# Sequence variants of a minibinder against ComFB

The target was the late competence development protein ComFB from Cyanophyceae.

Target sequence: MSASLDSRAKIHVNIMELLVQEEIEKQLKLYPKNLKNYINKVEVATYALNRLPPLYASSAMGKEYQKRTGKKQYQSQINLAVRRALAAIERDPIKQSVPIVLDSSTEYELAKVALNKLEEFLQIQGIIANYQKLSWNNLNRILYPLIIKAKQQQKKRENVEFEALTYGSKKLNQELSENSNSFQFWK

Starting minibinder sequence: MSDFDEDDEFVSEEDIERRIREAAYDPEQERLARQIDALLKDLGFSPRYRYAFAIYYHREARKSQ

Modelled complex:
Amino acid sequence: MSASLDSRAKIHVNIMELLVQEEIEKQLKLYPKNLKNYINKVEVATYALNRLPPLYASSAMGKEYQKRTGKKQYQSQINLAVRRALAAIERDPIKQSVPIVLDSSTEYELAKVALNKLEEFLQIQGIIANYQKLSWNNLNRILYPLIIKAKQQQKKRENVEFEALTYGSKKLNQELSENSNSFQFWK
Amino acid sequence: MSDFDEDDEFVSEEDIERRIREAAYDPEQERLARQIDALLKDLGFSPRYRYAFAIYYHREARKSQ
């Protein structure tokens, strides 16, 4: 998709999550196969991330820069935090905590993010004003012109195909009754 | 880098189409949800966001009725 459509930053990501995940995979390679099955990577990452500073980025270039720079600056801290997390989880391999379950509330947050991203796109395209909010209540009204435009493009394509199919059978009839002006499908 | 992209690719196009069909409460709702999803796809939204959107679009539309 076009990168130019989304040039303004609307979200941020914590690059430390990426670096921690890489380090967890690296350190787990050193673990025996049967011990790996008892290790919950989510719990390990949670433990480590709570003991590390965040590294936020809001652009693709910022993400790559922070990943490279953060690795150089924080690799020893990341290594230690992950080792401590693995040790802590290993000491209690049957953790009694209730896991956070992906449910409707989690998916609702993803849906809200999608709605906000769509709002941003519509503002950048000038379809809505920068002060207008996109909501579930007004979504259909705001998107209706775009849907109609898409239908018109589909109907235009179908009409071209219909005229191609029917042109052969109607060609003789039109040649008998009209001059070339009404026969302007060349354009 | 690809680790997080693979999470986005966990949701298939079939998963999204099925969810739209199952979530719709009438044929007009289904058609509209499908058209919105096509728009989101053209805009470059990942399958995970599109799937979540499909779930909550019809839920919130139902509340508005």

Every structure and every statement about binding below came from computation, and nothing was measured experimentally.

## Y49H

Y49H, in helix 3 of the binder, was predicted to leave binding about the same, and the parent sequence was kept. The tyrosine had lain against target L110, V113 and A114, a nonpolar patch suited to an aromatic ring. Histidine is smaller and more polar, but the variant could not be placed reliably on the target, so its contacts remained unknown.

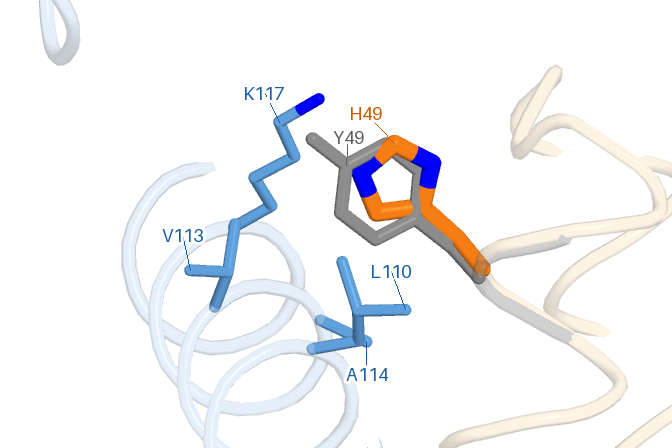
Y49H beside target L110, V113, A114 and K117, with the old side chain in gray, the new one in orange and the target's residues in blue. The close-ups each come from a single predicted structure, whose polar contacts are dashed; the text goes by what most predictions agree on, which may be fewer bonds.

## F53L

The helix 3 variant F53L was neither a better nor a poorer predicted binder and was not retained. The phenylalanine had reached target A114, L115, W136 and L139, whereas leucine, in a shifted pose, kept only A114 and W136. A smaller hydrophobic side chain apparently sufficed in this pocket, at least in the starting design.

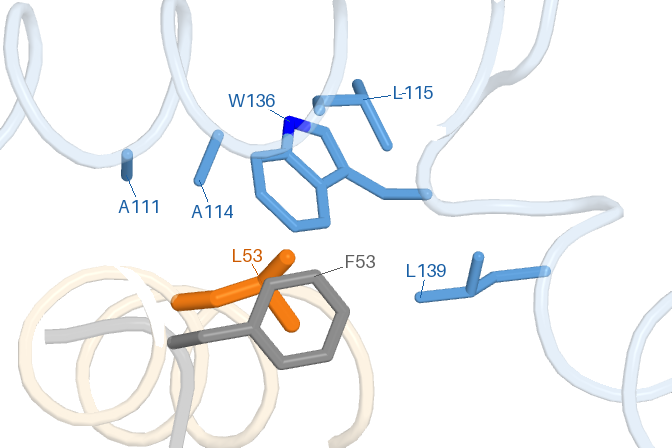
F53L with target A111, A114, L115, W136 and L139.

## I36A/E60Y

Together, I36A in helix 2 and E60Y in helix 3 made little difference to predicted binding, and neither was kept. Binder I36 had rested on target L143, and binder E60 on target W136. The swaps trimmed one side chain and made the other aromatic, but no dependable pose emerged to show whether both were harmless or one offset the other.

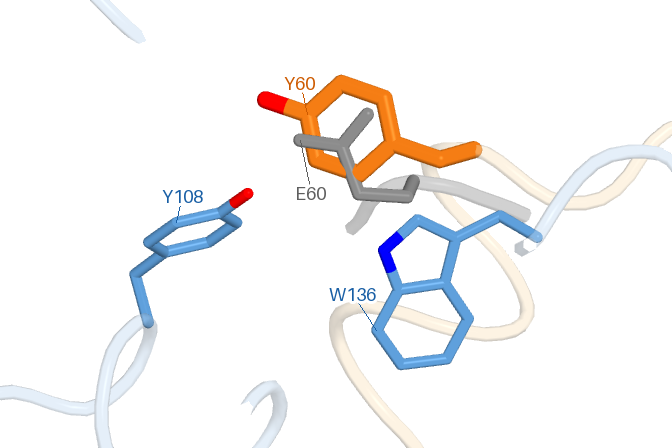
E60Y near target Y108 and W136.

## Y56E

Y56E, in helix 3, was predicted to strengthen binding greatly, and this variant became the parent sequence. The tyrosine had contacted target E107, Y108, A111 and W136, and glutamate kept all but E107. As the pose shifted, binder A52 came against target E107, while binder S64 lost its hydrogen bond to target N137.

The contacts alone did not explain so large a gain. One possibility was that the ring had crowded this site, and that the slimmer, flexible glutamate let the helix settle while still offering its methylene groups to the target's aromatic residues.

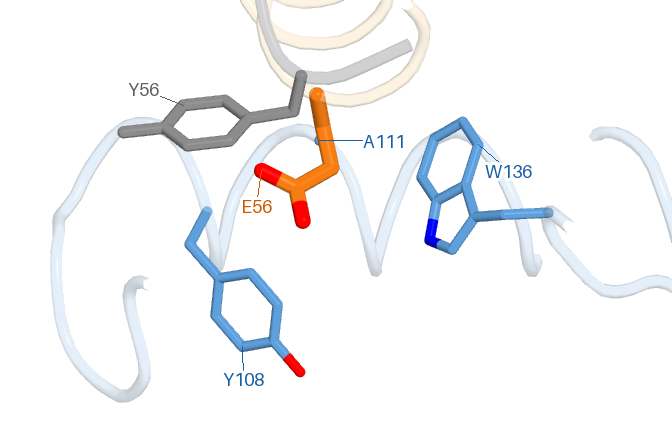
Y56E with target Y108, A111 and W136.

## L39S

With L39S in helix 2, the design was expected to be a much weaker binder, so the swap was discarded. The leucine had packed against target L143, and the serine variant had no reliable pose. A short, polar side chain probably left this hydrophobic surface uncovered.

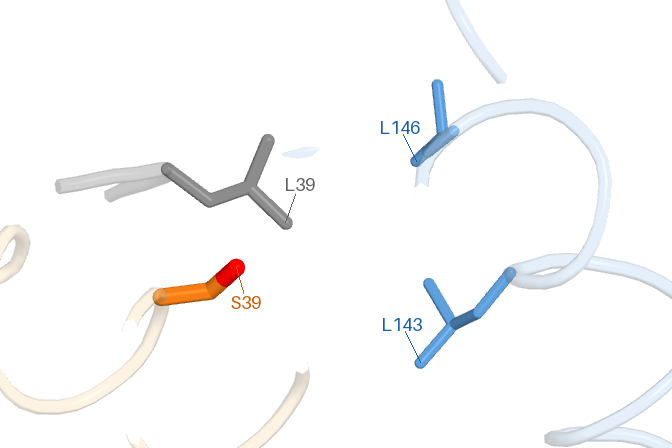
L39S beside target L143 and L146.

## Y49A/E56Y

The helix 3 double variant Y49A/E56Y was a far poorer predicted binder and was rejected. In the parent sequence, Y49 had covered target L110, V113, A114 and K117, and E56 had met target Y108, A111 and W136. The variant's position on the target was uncertain. Restoring tyrosine at 56 undid the earlier favorable swap and could have accounted for the loss, so any separate cost of alanine at 49 was unresolved.

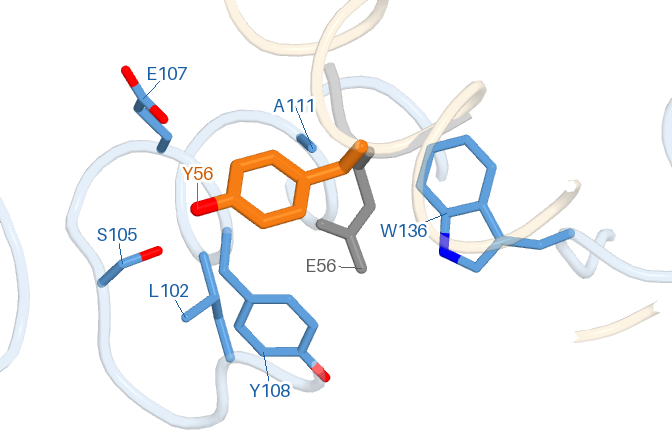
E56Y among target residues including E107, Y108, A111 and W136.

## S2R/E6F

Predicted binding was essentially unchanged by S2R/E6F, and the parent sequence stood. Both positions lay in the binder's N-terminal loop and had no lasting contact with the target before or after the swaps. Although the pose moved, neither the positive charge nor the aromatic ring found a steady partner.

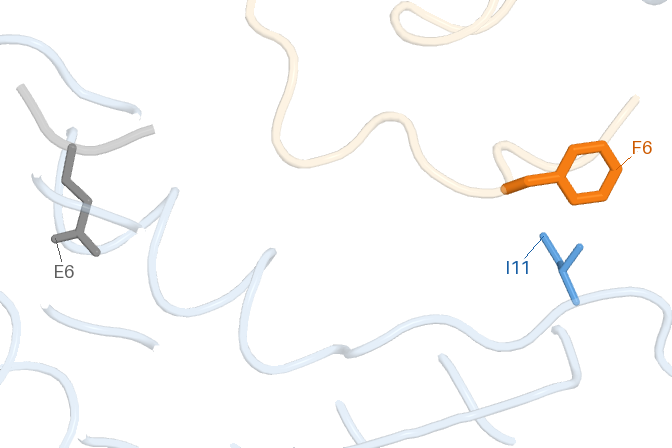
E6F near target I11.

## D15E/I55Q

D15E in helix 1 and I55Q in helix 3 gave a variant expected to bind about as well as the parent sequence, and it was set aside. Position 15 made no steady target contact with either acidic residue. Binder I55 had leaned on target E107, which glutamine only grazed, while in the shifted pose binder R19 formed a salt bridge with E107. The lost packing and the new charge pair may have balanced, or neither may have mattered much.

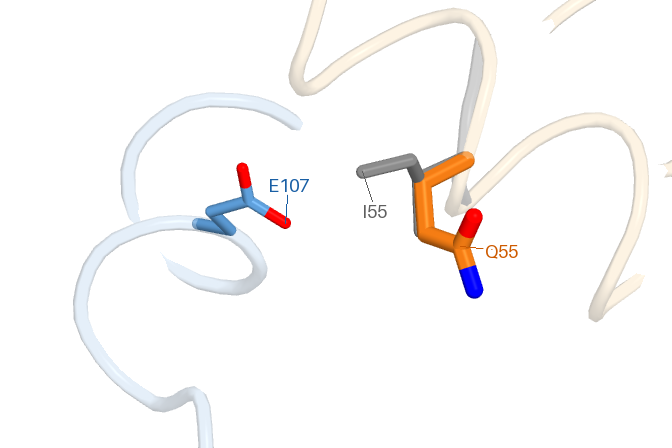
I55Q beside target E107.

## D7E/L39A

D7E/L39A was predicted to weaken binding sharply and was not carried forward. Binder D7, in the N-terminal loop, had made no persistent target contact, whereas L39 in helix 2 had sat against target L143. No trustworthy pose was obtained for the variant. The swaps were not separated, but the resemblance to L39S pointed to the shortened side chain at 39 as the likelier cause.

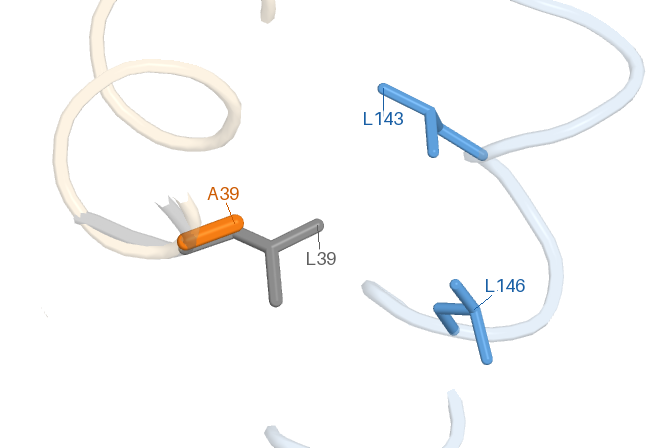
L39A beside target L143 and L146.

## S64R

The variant S64R, at the end of helix 3, was expected to be a stronger binder and replaced the parent sequence. The serine had no steady target contact in the Y56E background. With a shift in pose, arginine both packed against target N137 and hydrogen-bonded to it. Its length and hydrogen-bond donors probably let it reach a polar target loop that serine no longer engaged.

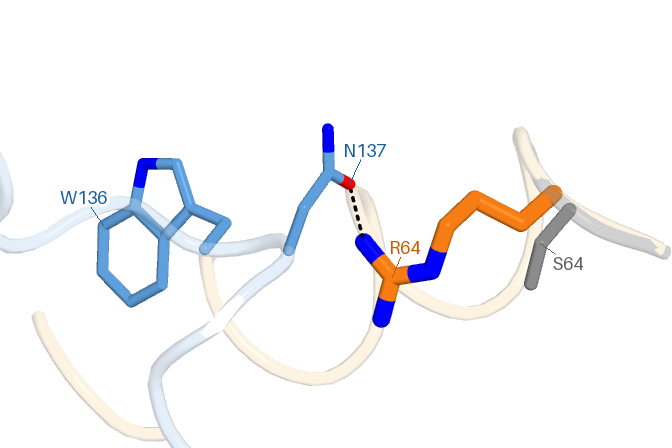
S64R with target W136 and N137.

## D3L

D3L had no clear effect on predicted binding and was dropped. Neither aspartate nor leucine at this N-terminal loop position held a contact with the target, so the added hydrophobic surface went unused. The pose shifted and binder Y57 lost its packing against target W136, at no evident cost.

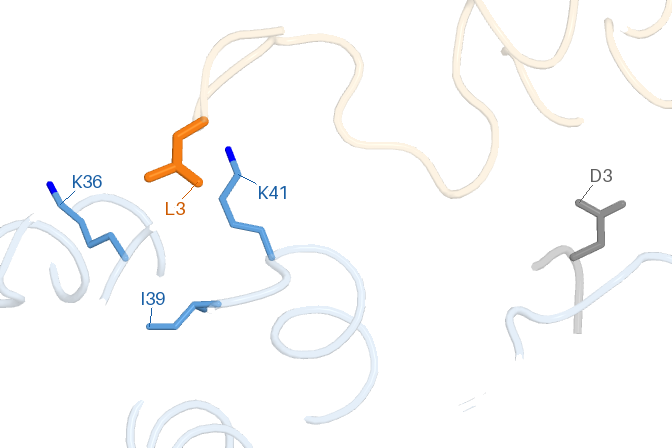
D3L near target K36, I39 and K41.

## S12T

The conservative swap S12T yielded a comparable predicted binder, and the parent sequence was retained. This loop position stayed out of steady contact with the target despite a change in pose, leaving threonine's extra methyl group no target surface to pack against.

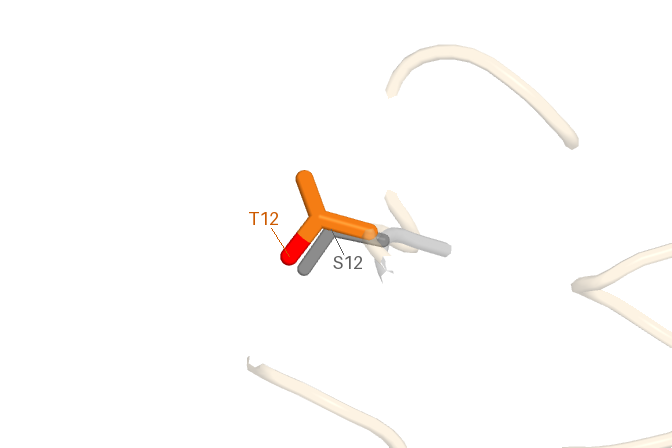
S12T, with no target residue close enough to be drawn.

## Y49L

Leucine in place of Y49 was predicted neither to strengthen nor to weaken binding, and Y49L was not adopted. In a shifted pose, it preserved the tyrosine's contacts with target L110, V113 and A114 and gave up K117. Together with the neutral result for histidine in the starting design, this suggested that a medium-sized side chain was enough here and that the tyrosine hydroxyl was dispensable.

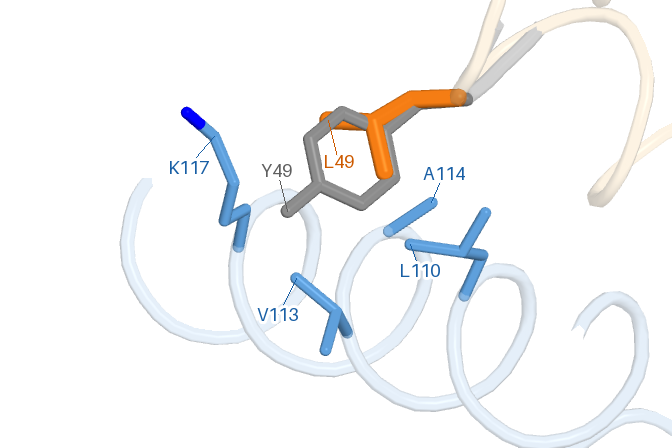
Y49L with target L110, V113, A114 and K117.

## L39Y

L39Y left the expected binding strength about where it was, so leucine stayed. In this parent sequence, L39 had contacted target L143 and L146. Tyrosine kept L143 and exchanged L146 for I147 as the pose adjusted. Set against the serine and alanine variants, this implied that the position needed enough bulk to cover the target's nonpolar surface, which either an aliphatic or an aromatic side chain could supply.

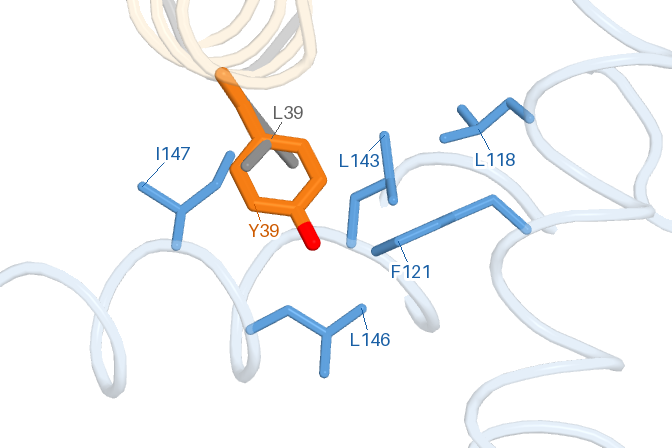
L39Y with target L118, F121, L143, L146 and I147.

## E6A

No appreciable change in binding was predicted for E6A, which was not kept. The pose shifted, but neither glutamate nor alanine engaged the target steadily. As with S2R/E6F, the identity of this loop residue seemed to matter little.

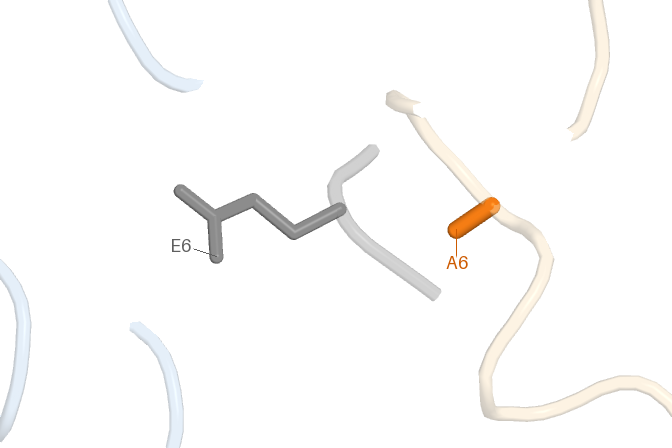
E6A, with no target residue near enough to be shown.

## A52Y

A52Y, in helix 3, produced a poorer predicted binder and was rejected. The alanine had fitted against target E107, L110 and A111. Tyrosine kept E107 and L110 but lost A111, and the pose moved. The ring was probably too large for a spot where the binder and target helices approached closely.

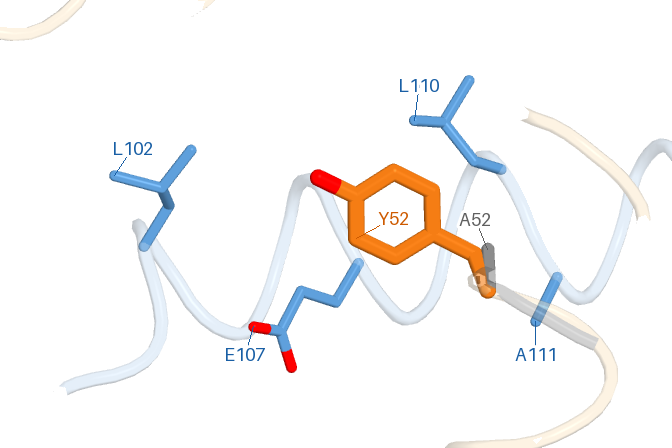
A52Y with target L102, E107, L110 and A111.

## L32M/Q35D

The helix 2 pair L32M/Q35D was predicted to strengthen binding, and both swaps entered the parent sequence. Binder L32 had only brushed target N140, whereas methionine, in a shifted pose, packed against N140, Y144 and I147. At position 35, aspartate preserved the glutamine's contact with target I147 and added a salt bridge to target K151. The longer, flexible hydrophobic side chain and the complementary charge were both plausible contributors, but neither swap was tested alone.

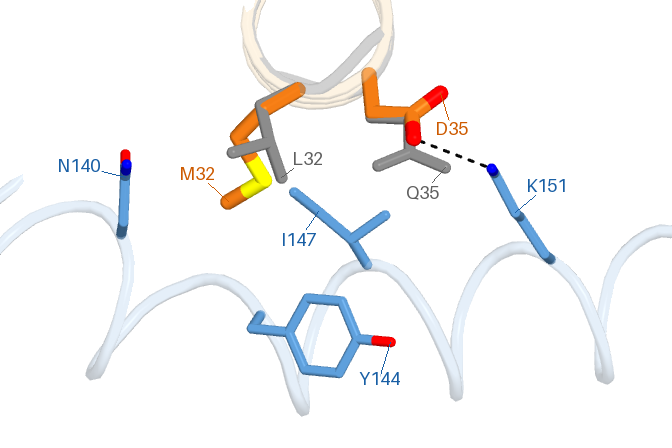
L32M/Q35D with target N140, Y144, I147 and K151.

## Final design and target preferences

The best design carried L32M/Q35D/Y56E/S64R. It had a confidently modelled interface and was expected to be a much stronger binder than the starting sequence.

Final minibinder sequence: MSDFDEDDEFVSEEDIERRIREAAYDPEQERMARDIDALLKDLGFSPRYRYAFAIEYHREARKRQ

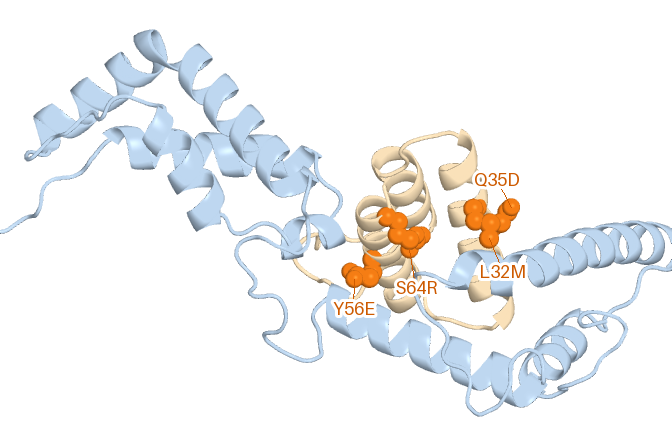
The whole final complex, with the target in pale blue, the binder in pale orange and the side chains that differ from the start as orange spheres.

The predictions favored a largely hydrophobic interface carried by binder helices 2 and 3 and the loop between them. Binder I36 and L39 covered target L143, while binder L40, L43 and F45 met the surface around target L118 and F121. Position 39 needed a sizeable side chain such as leucine or tyrosine. Binder Y49 covered target L110, V113 and A114, and binder F53 reached target L115, W136 and L139, with leucine tolerated at either position. Nearby, the predictions preferred less bulk: alanine at 52 against target A111, and glutamate at 56 between target Y108 and W136.

Around this core, the favored design had arginine at 64, hydrogen-bonded to target N137 and the backbone of W136. It also had methionine at 32 against target Y144 and I147, together with aspartate at 35 opposite target K151. Binder R48 formed a salt bridge with target E107 and binder Y57 hydrogen-bonded to target N140, although neither position was varied.

The swaps tried in the N-terminal loop offered no predicted gain. The predictions argued against serine, and probably alanine, at position 39, and against tyrosine at 52 or 56.